Engineer: The target is the molybdopterin synthase sulfur carrier subunit from Nitrososphaerota, and the binder is a nanobody.

Target sequence: MNQIKFFGNICNHNDKNNFSVDLANLSINQMLEILNTEYNVEQSILDKNNILIAINNVEISVLNNHDTIINSGDEISIISISHGG

Starting nanobody: QVQLVESGGGLVQAGGSLRLSCAASGSTDSIQVMGWYRQAPGKQRELVAVIFGGGTTHYADSVEGRSTISSDNAKNTVYLQLSSLKPEDTAVYYCNALSDDDDDPDVTYEYWGQGTQVTVSS

The predicted pose of the binder on its target:
């Protein structure tokens, strides 16, 4: 199981900023698709110009960017950076 | 509660440098991410740089190669070094902190400083 934590007014359809989901062995791209299609997070909010993504407090640009593979137990932080523009 | 106080802004000639500081106080142990944003007159606030608790950094394209974000965890202070400044860098620069709630990990908070003016003359 993985923990996803949203910062900066991103919420799933239950208005939670933190929740559990099984993402083991999926890429960041696949995670974003699941958030959009299964958790009703709008595609515009998940646009890479609007967010930063970290795994265990390590930003994915230091890893394999959106091709980074998620391991079981990883904590994923999604940070909104688009505060009015 | 977290309080953020920015300093280091001012008037500088194009091509010059400035170092901005952001001191955090209060419940600082819950802070996960700190960063700098800026807002020019008539524009929307935009990201400048972010530093994560693990030390990883991210920079907006507009300042990549001309800025460095760093932290001094002993002082709960984050710095933004700006160099090769251009008139388009003129803006109010805001410190930002993103934290968890101490008692409920499902809750997150966003804190802003009051801002520090940077003015770059040609």
């Amino acid at each position: 199981m993985n923990q996803i934590k949203f910062f900066g007014n991103i919420c799933n359809h239950n208005d939670k900023n933190n929740f559990s989901v099984d993402l083991a062995n999926l890429s960041i791209n696949q995670m974003l698709e699941i958030l959009n299609t299964e958790y009703n997070v709008e595609q515009s909010i998940l646009d890479k110009n609007n967010i930063l993504i970290a795994i265990n407090n390590v930003e994915i640009s230091v890893l394999n960017n959106h091709d980074t593979i998620i391991n079981s137990g990883d904590e994923i932080s999604i940070i909104s950076i688009s505060h009015g523009g | 509660q977290v309080q953020l106080v920015e300093s280091g802004g001012g008037l500088v000639q194009a091509g010059g440098s400035l170092r901005l500081s952001c001191a955090a106080s209060g419940s600082t142990d819950s802070i996960q991410v700190m960063g700098w944003y800026r807002q020019a007159p008539g524009k929307q606030r935009e990201l400048v740089a972010v530093i994560f608790g693990g030390g990883t950094t991210h920079y907006a394209d507009s300042v990549e190669g001309r800025s460095t974000i760093s932290s001094d965890n002993a002082k709960n202070t984050v710095y933004l070094q700006l160099s090769s400044l251009k008139p388009e860098d003129t803006a109010v620069y805001y410190c930002n902190a993103l934290s968890d709630d101490d008692d409920d990990p499902d809750v997150t908070y966003e804190y802003w400083g009051q801002g520090t003016q940077v003015t770059v003359s040609s």

Where is the site?

Analyst: It spans target strands bearing Lys5, Phe7, Leu52 and Ile79, the loops around Asn17 and Glu59, and the tail around His83. Numbering is sequential along each chain, with no antibody scheme. All structures and outcomes here are computed, and none is measured in an assay.

Engineer: What does P105V/E110R do in the nanobody's CDR3?

Analyst: It is expected to hurt. Originally, Pro105's backbone hydrogen-bonds to target Asn18, and Glu110 to target His83. The variant has no reliable pose. Losing proline's rigidity or reversing the charge could be responsible.

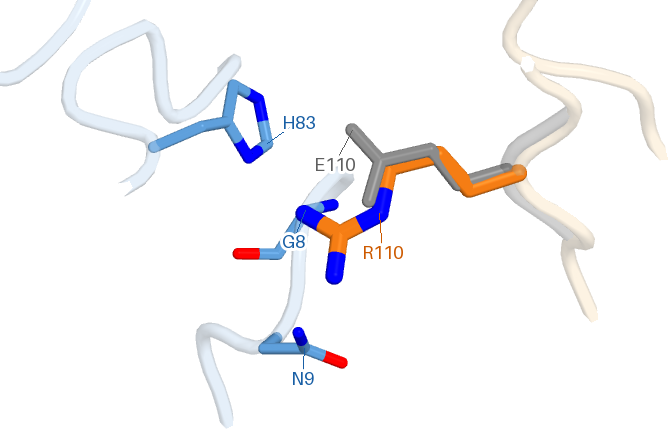
E110R overlaid on the earlier pose near target Gly8, Asn9 and His83, with the old side chain gray, the new one orange and target residues blue. Only one of the repeated predictions is pictured each time, with dashes for its possible hydrogen bonds; the description keeps to bonds found in a majority of the models.

Engineer: And F52V/E110P?

Analyst: A predicted loss, with no dependable placement. Phe52 in CDR2 normally rests against target Leu52, Ala54, Glu59 and Ile79. Valine covers less surface, while proline cannot supply Glu110's side-chain hydrogen bond, so either may matter.

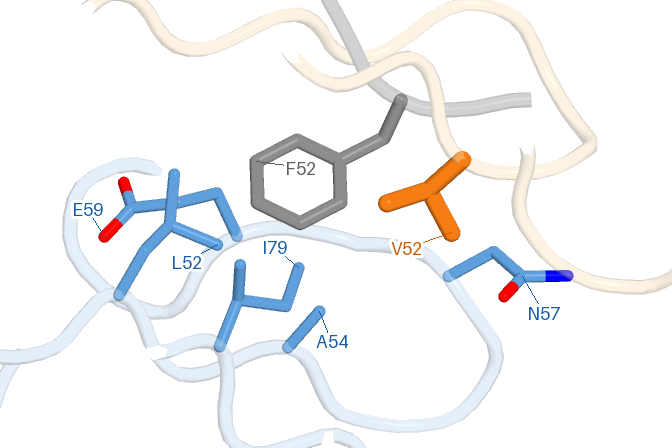
F52V beside target Leu52, Ala54, Glu59 and Ile79.

Engineer: What about Q32K in CDR1?

Analyst: Predicted binding is about the same. Gln32 leans on target Phe7, whereas lysine finds no lasting partner, suggesting that contact is dispensable. The starting design stays.

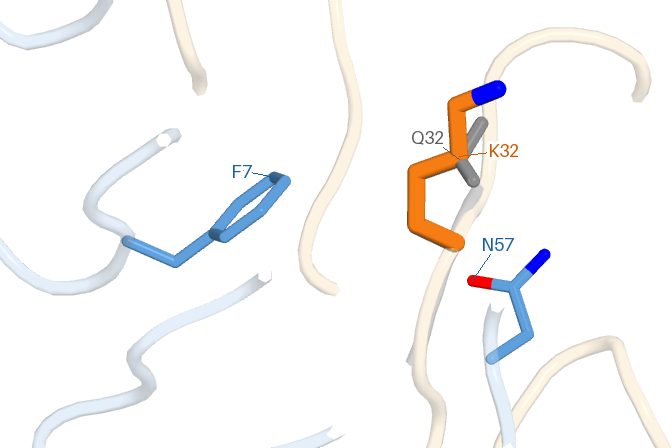
Q32K near target Phe7 and Asn57.

Engineer: How does T108I in CDR3 fare?

Analyst: It is less likely to bind, by the model, and its pose is uncertain. Thr108 nestles against target Lys5, Phe7 and Asn17, hydrogen-bonding to Asn17 and the Phe6 backbone. Isoleucine is bulkier and lacks the hydroxyl, which probably suits this partly polar spot poorly.

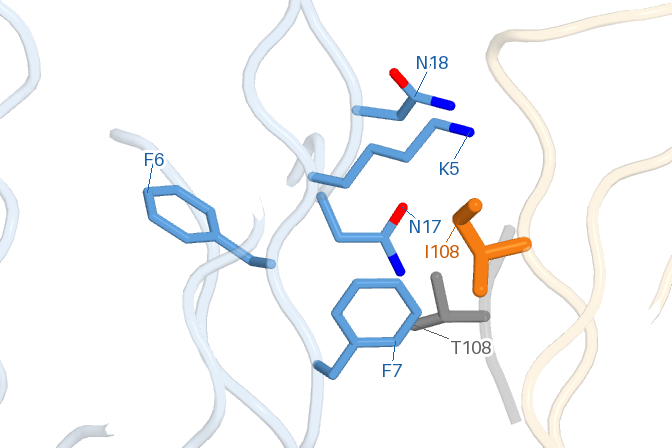
T108I among target Lys5, Phe6, Phe7 and Asn17.

Engineer: What happens with F52H/D106T?

Analyst: The pair is predicted to weaken binding, and no convincing pose emerges. Histidine puts a more polar ring on a largely hydrophobic patch, and threonine replaces CDR3's Asp106, which lies against target Asn18. Their effects cannot be separated.

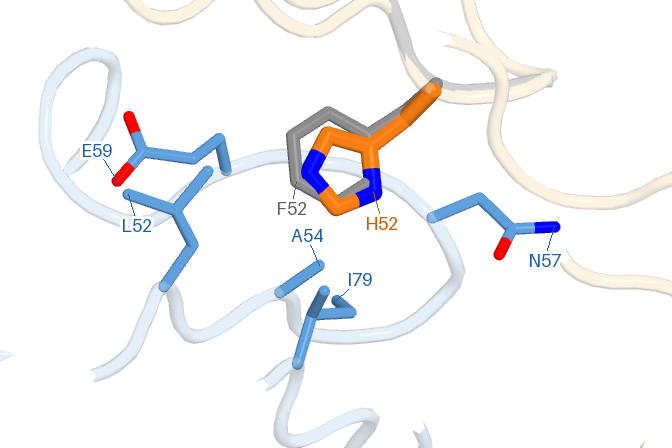
F52H overlaid on the earlier pose by target Leu52, Ala54 and Ile79.

Engineer: And F52R alone?

Analyst: That is expected to hurt, leaving the nanobody without a settled position. Although target Glu59 is nearby, a flexible, charged side chain seems a poor replacement for a ring against target Leu52 and Ile79.

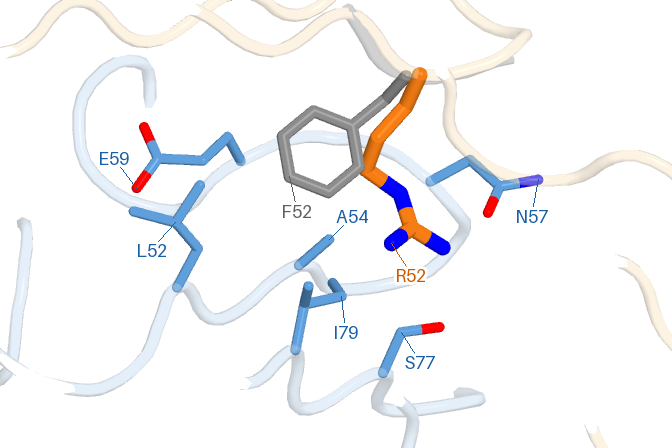
F52R overlaid on the earlier pose near target Leu52, Glu59 and Ile79.

Engineer: What comes of T108S/E110F?

Analyst: A predicted loss, with no trustworthy pose. Serine keeps Thr108's hydroxyl but drops its methyl group, and phenylalanine cannot reproduce Glu110's hydrogen bond to target His83. Either could explain it.

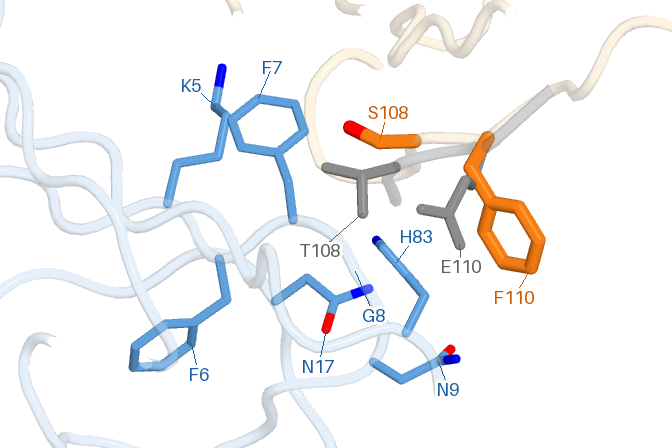
T108S/E110F overlaid on the earlier pose near target Phe7, Asn17 and His83.

Engineer: What does D106Q do?

Analyst: It leaves predicted binding essentially unchanged. Glutamine stays against target Asn18 and adds a hydrogen bond to its backbone, while CDR2's His58 comes up against target Glu59. These additions bring no clear benefit, so the substitution is not kept.

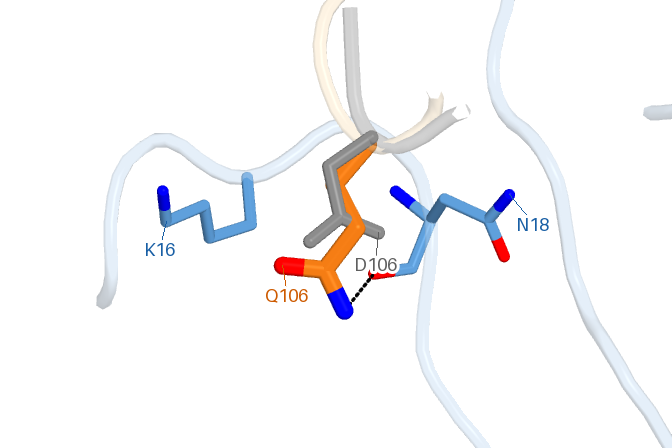
D106Q beside target Lys16 and Asn18.

Engineer: How about L98Y/S99N in CDR3?

Analyst: The prediction is about level. Tyrosine preserves Leu98's packing on target Phe7 and Ile79, reaches Gly8 and hydrogen-bonds to His83. Asparagine loses Ser99's faint touch on target Phe7. A ring appears tolerable at 98, but the starting design remains the best design so far.

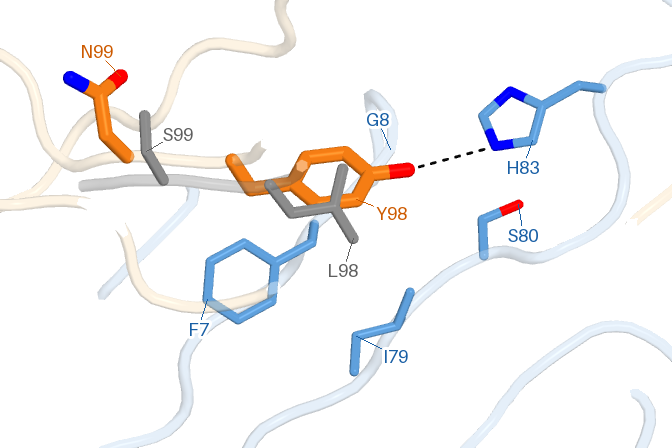
L98Y/S99N near target Phe7, Gly8, Ile79 and His83.

Engineer: And V107Y, also in CDR3?

Analyst: It is predicted to strengthen binding greatly. Valine has no stable contact, and tyrosine only grazes the target from Asp15 to Asn18. However, the nanobody's Asp106 gains a backbone-to-backbone hydrogen bond with target Asn18, and its His58 now packs and hydrogen-bonds with target Glu59. The ring may help seat CDR3 along the target loop. This becomes the best design so far.

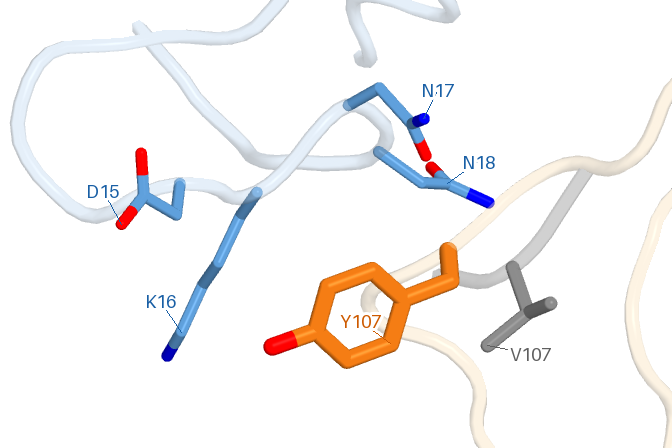
V107Y alongside target Asp15, Lys16, Asn17 and Asn18.

Engineer: What does D106T do on that background?

Analyst: It is expected to hurt. Here Asp106 packs against target Lys16, forms a salt bridge with it, and pairs its backbone with those of target Asn17 and Asn18. Threonine retains only the Asn17 bond. The acid plausibly helps hold the loops together in this arrangement.

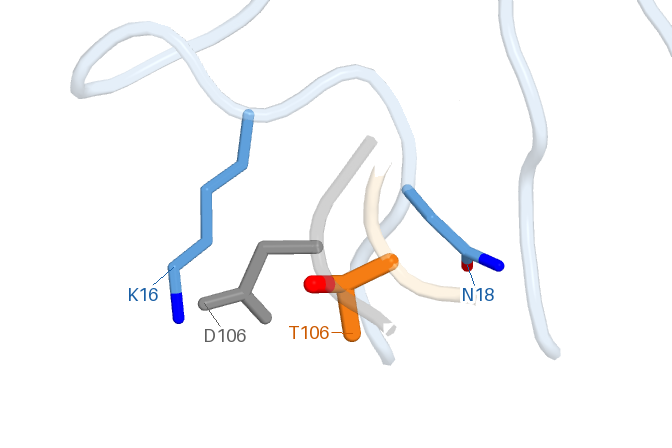
D106T next to target Lys16 and Asn18.

Engineer: And D106A/E110I?

Analyst: A large predicted loss, with no credible pose. Alanine cannot form Asp106's salt bridge to target Lys16, nor isoleucine Glu110's hydrogen bond to target His83. The share of each is unknown.

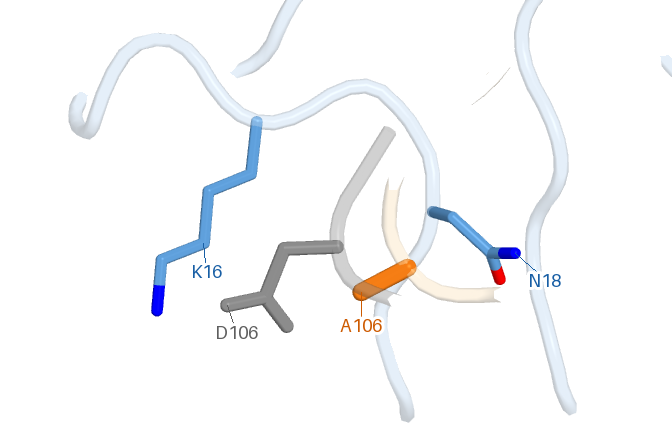
D106A overlaid on the earlier pose by target Lys16 and Asn18.

Engineer: How does F52Y fare?

Analyst: It is less likely to bind, by the model. Tyrosine keeps target Ala54 and Ile79 but trades Glu59 for Asn57. Elsewhere, the nanobody's framework Tyr37 loses target Ile81 and His83, and its Val50 loses target Leu52. Accommodating the added hydroxyl may shift the whole binding face.

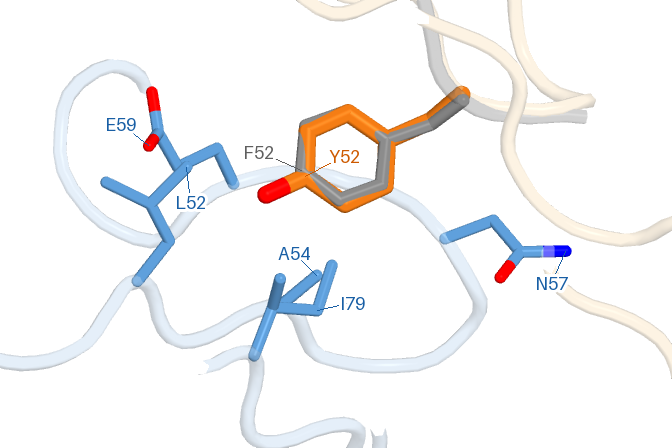
F52Y among target Ala54, Asn57, Glu59 and Ile79.

Engineer: What about D100E/Y107V in CDR3?

Analyst: Together they are predicted to weaken binding. Glutamate keeps Asp100's salt bridge to target Lys5, but its longer side chain nears the similarly charged target Glu75. Valine gives up tyrosine's light contacts. The nanobody also loses Asp106's backbone bonds to target Asn17 and Asn18, and His58's bond to target Glu59. That resembles undoing V107Y, though charge repulsion could contribute.

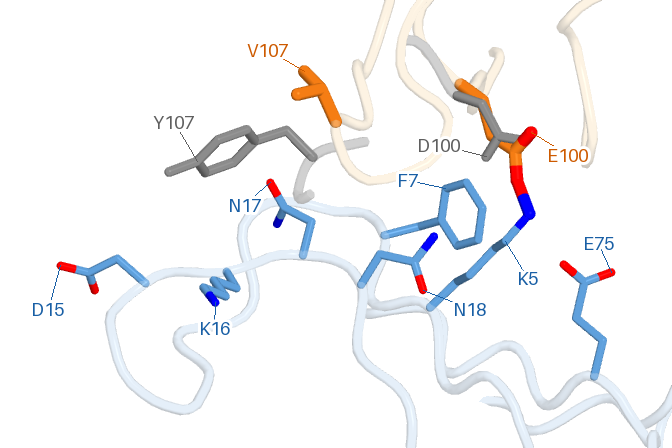
D100E/Y107V near target Lys5, Glu75 and the stretch from Asp15 to Asn18.

Engineer: And Y107N?

Analyst: A predicted loss. Asparagine brushes target Asn17 and Asn18 but no longer reaches Asp15 or Lys16, and the nanobody's Asp106 loses its backbone pairing. A small polar group apparently cannot support the loop as tyrosine does.

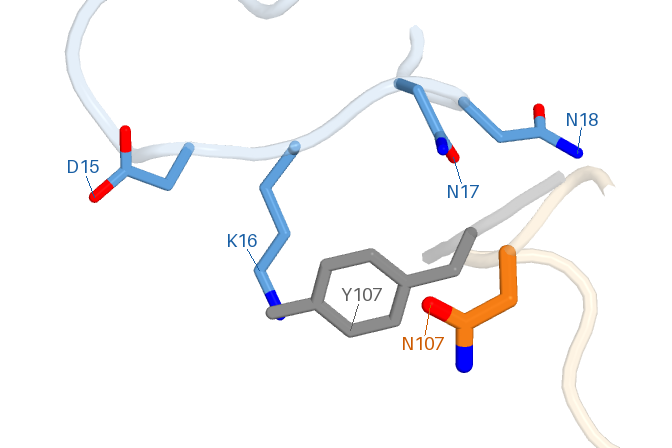
Y107N alongside target Asp15, Lys16, Asn17 and Asn18.

Engineer: What does D104N in CDR3 do?

Analyst: It is expected to help, and joins V107Y in the best design so far. Neither side chain has a persistent target contact, and the nanobody's Thr108 even loses a hydrogen bond to target Asn17, so the contacts do not explain it. One possibility is less repulsion within this acidic stretch of CDR3.

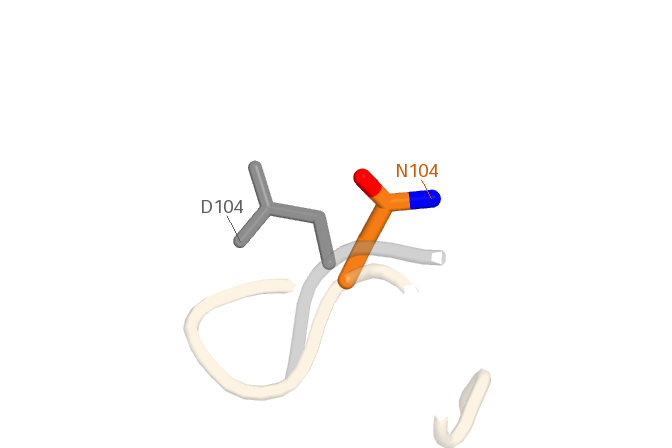
D104N, with no target residue close enough to be drawn.

Engineer: What happens with Q32K/Y109A?

Analyst: This variant is more likely to bind, by the model, and both substitutions carry forward. Lys32 exchanges glutamine's contact with target Phe7 for a salt bridge to Glu75, despite the positive target Lys5 nearby. CDR3 position 109 skims target Phe7 as either residue, and Thr108 regains its bond to target Asn17. Q32K alone was neutral on the starting design, so the gain may depend on Y109A or the changed background.

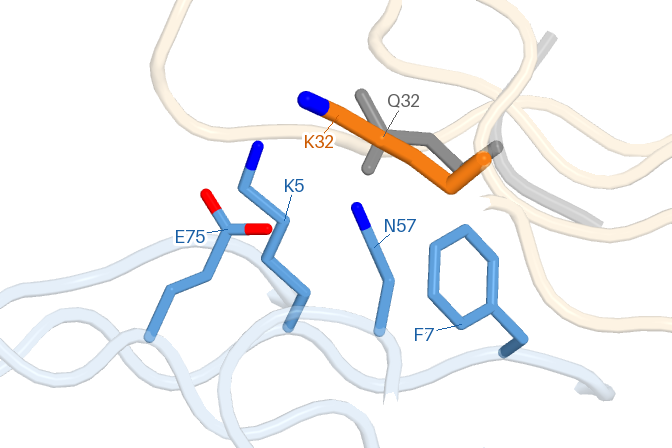
Q32K near target Lys5, Phe7 and Glu75.

Engineer: And G53T/Y107I?

Analyst: It is predicted to weaken binding sharply. CDR2 position 53 only grazes target Asn57, before and after. Tyr107 now rests on target Lys16, whereas isoleucine merely brushes Asn17 and Asn18, and the nanobody's Val50 loses target Leu52. Losing the ring fits the other results at 107, but replacing a flexible glycine may also strain CDR2.

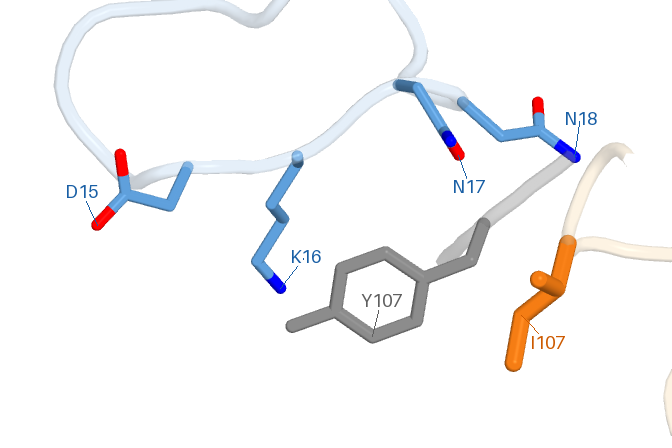
Y107I beside target Asp15, Lys16, Asn17 and Asn18.

Engineer: Which design is best overall?

Analyst: The one carrying Q32K/D104N/V107Y/Y109A. It is far more likely to bind than the start, by the model, and its interface is predicted with confidence.

Final nanobody: QVQLVESGGGLVQAGGSLRLSCAASGSTDSIKVMGWYRQAPGKQRELVAVIFGGGTTHYADSVEGRSTISSDNAKNTVYLQLSSLKPEDTAVYYCNALSDDDDNPDYTAEYWGQGTQVTVSS

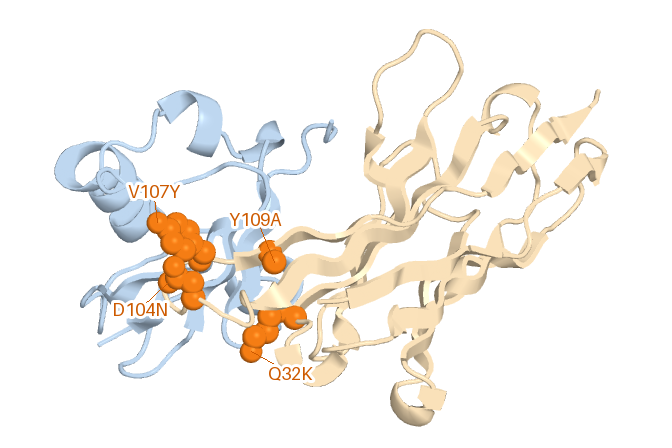
The final complex, with the target pale blue, the binder pale orange and the side chains that differ from the start as orange spheres.

Engineer: What does this target want from a binder?

Analyst: The predictions favor hydrophobic cover for its strands, with binder Phe52 on target Leu52, Ala54 and Ile79, supported by Val33, Val50 and Leu98. Framework Tyr37 and Leu47 cover target Ile81. Along the target's stretch from Lys16 to Asn18, they favor an acid at binder position 106, tyrosine at 107 and a small hydroxyl-bearing threonine at 108, with the backbones paired. At the edges, the favored design matches binder Asp100 with target Lys5, Lys32 with Glu75, and His58 with Glu59. It also has neutral asparagine at 104 and alanine at 109.

The predictions argue against arginine or even tyrosine at binder position 52, isoleucine at 108, threonine at 106 and smaller side chains at 107. Replacing binder Glu110 also calls for caution, since every such variant is a predicted loss, though it is never changed alone.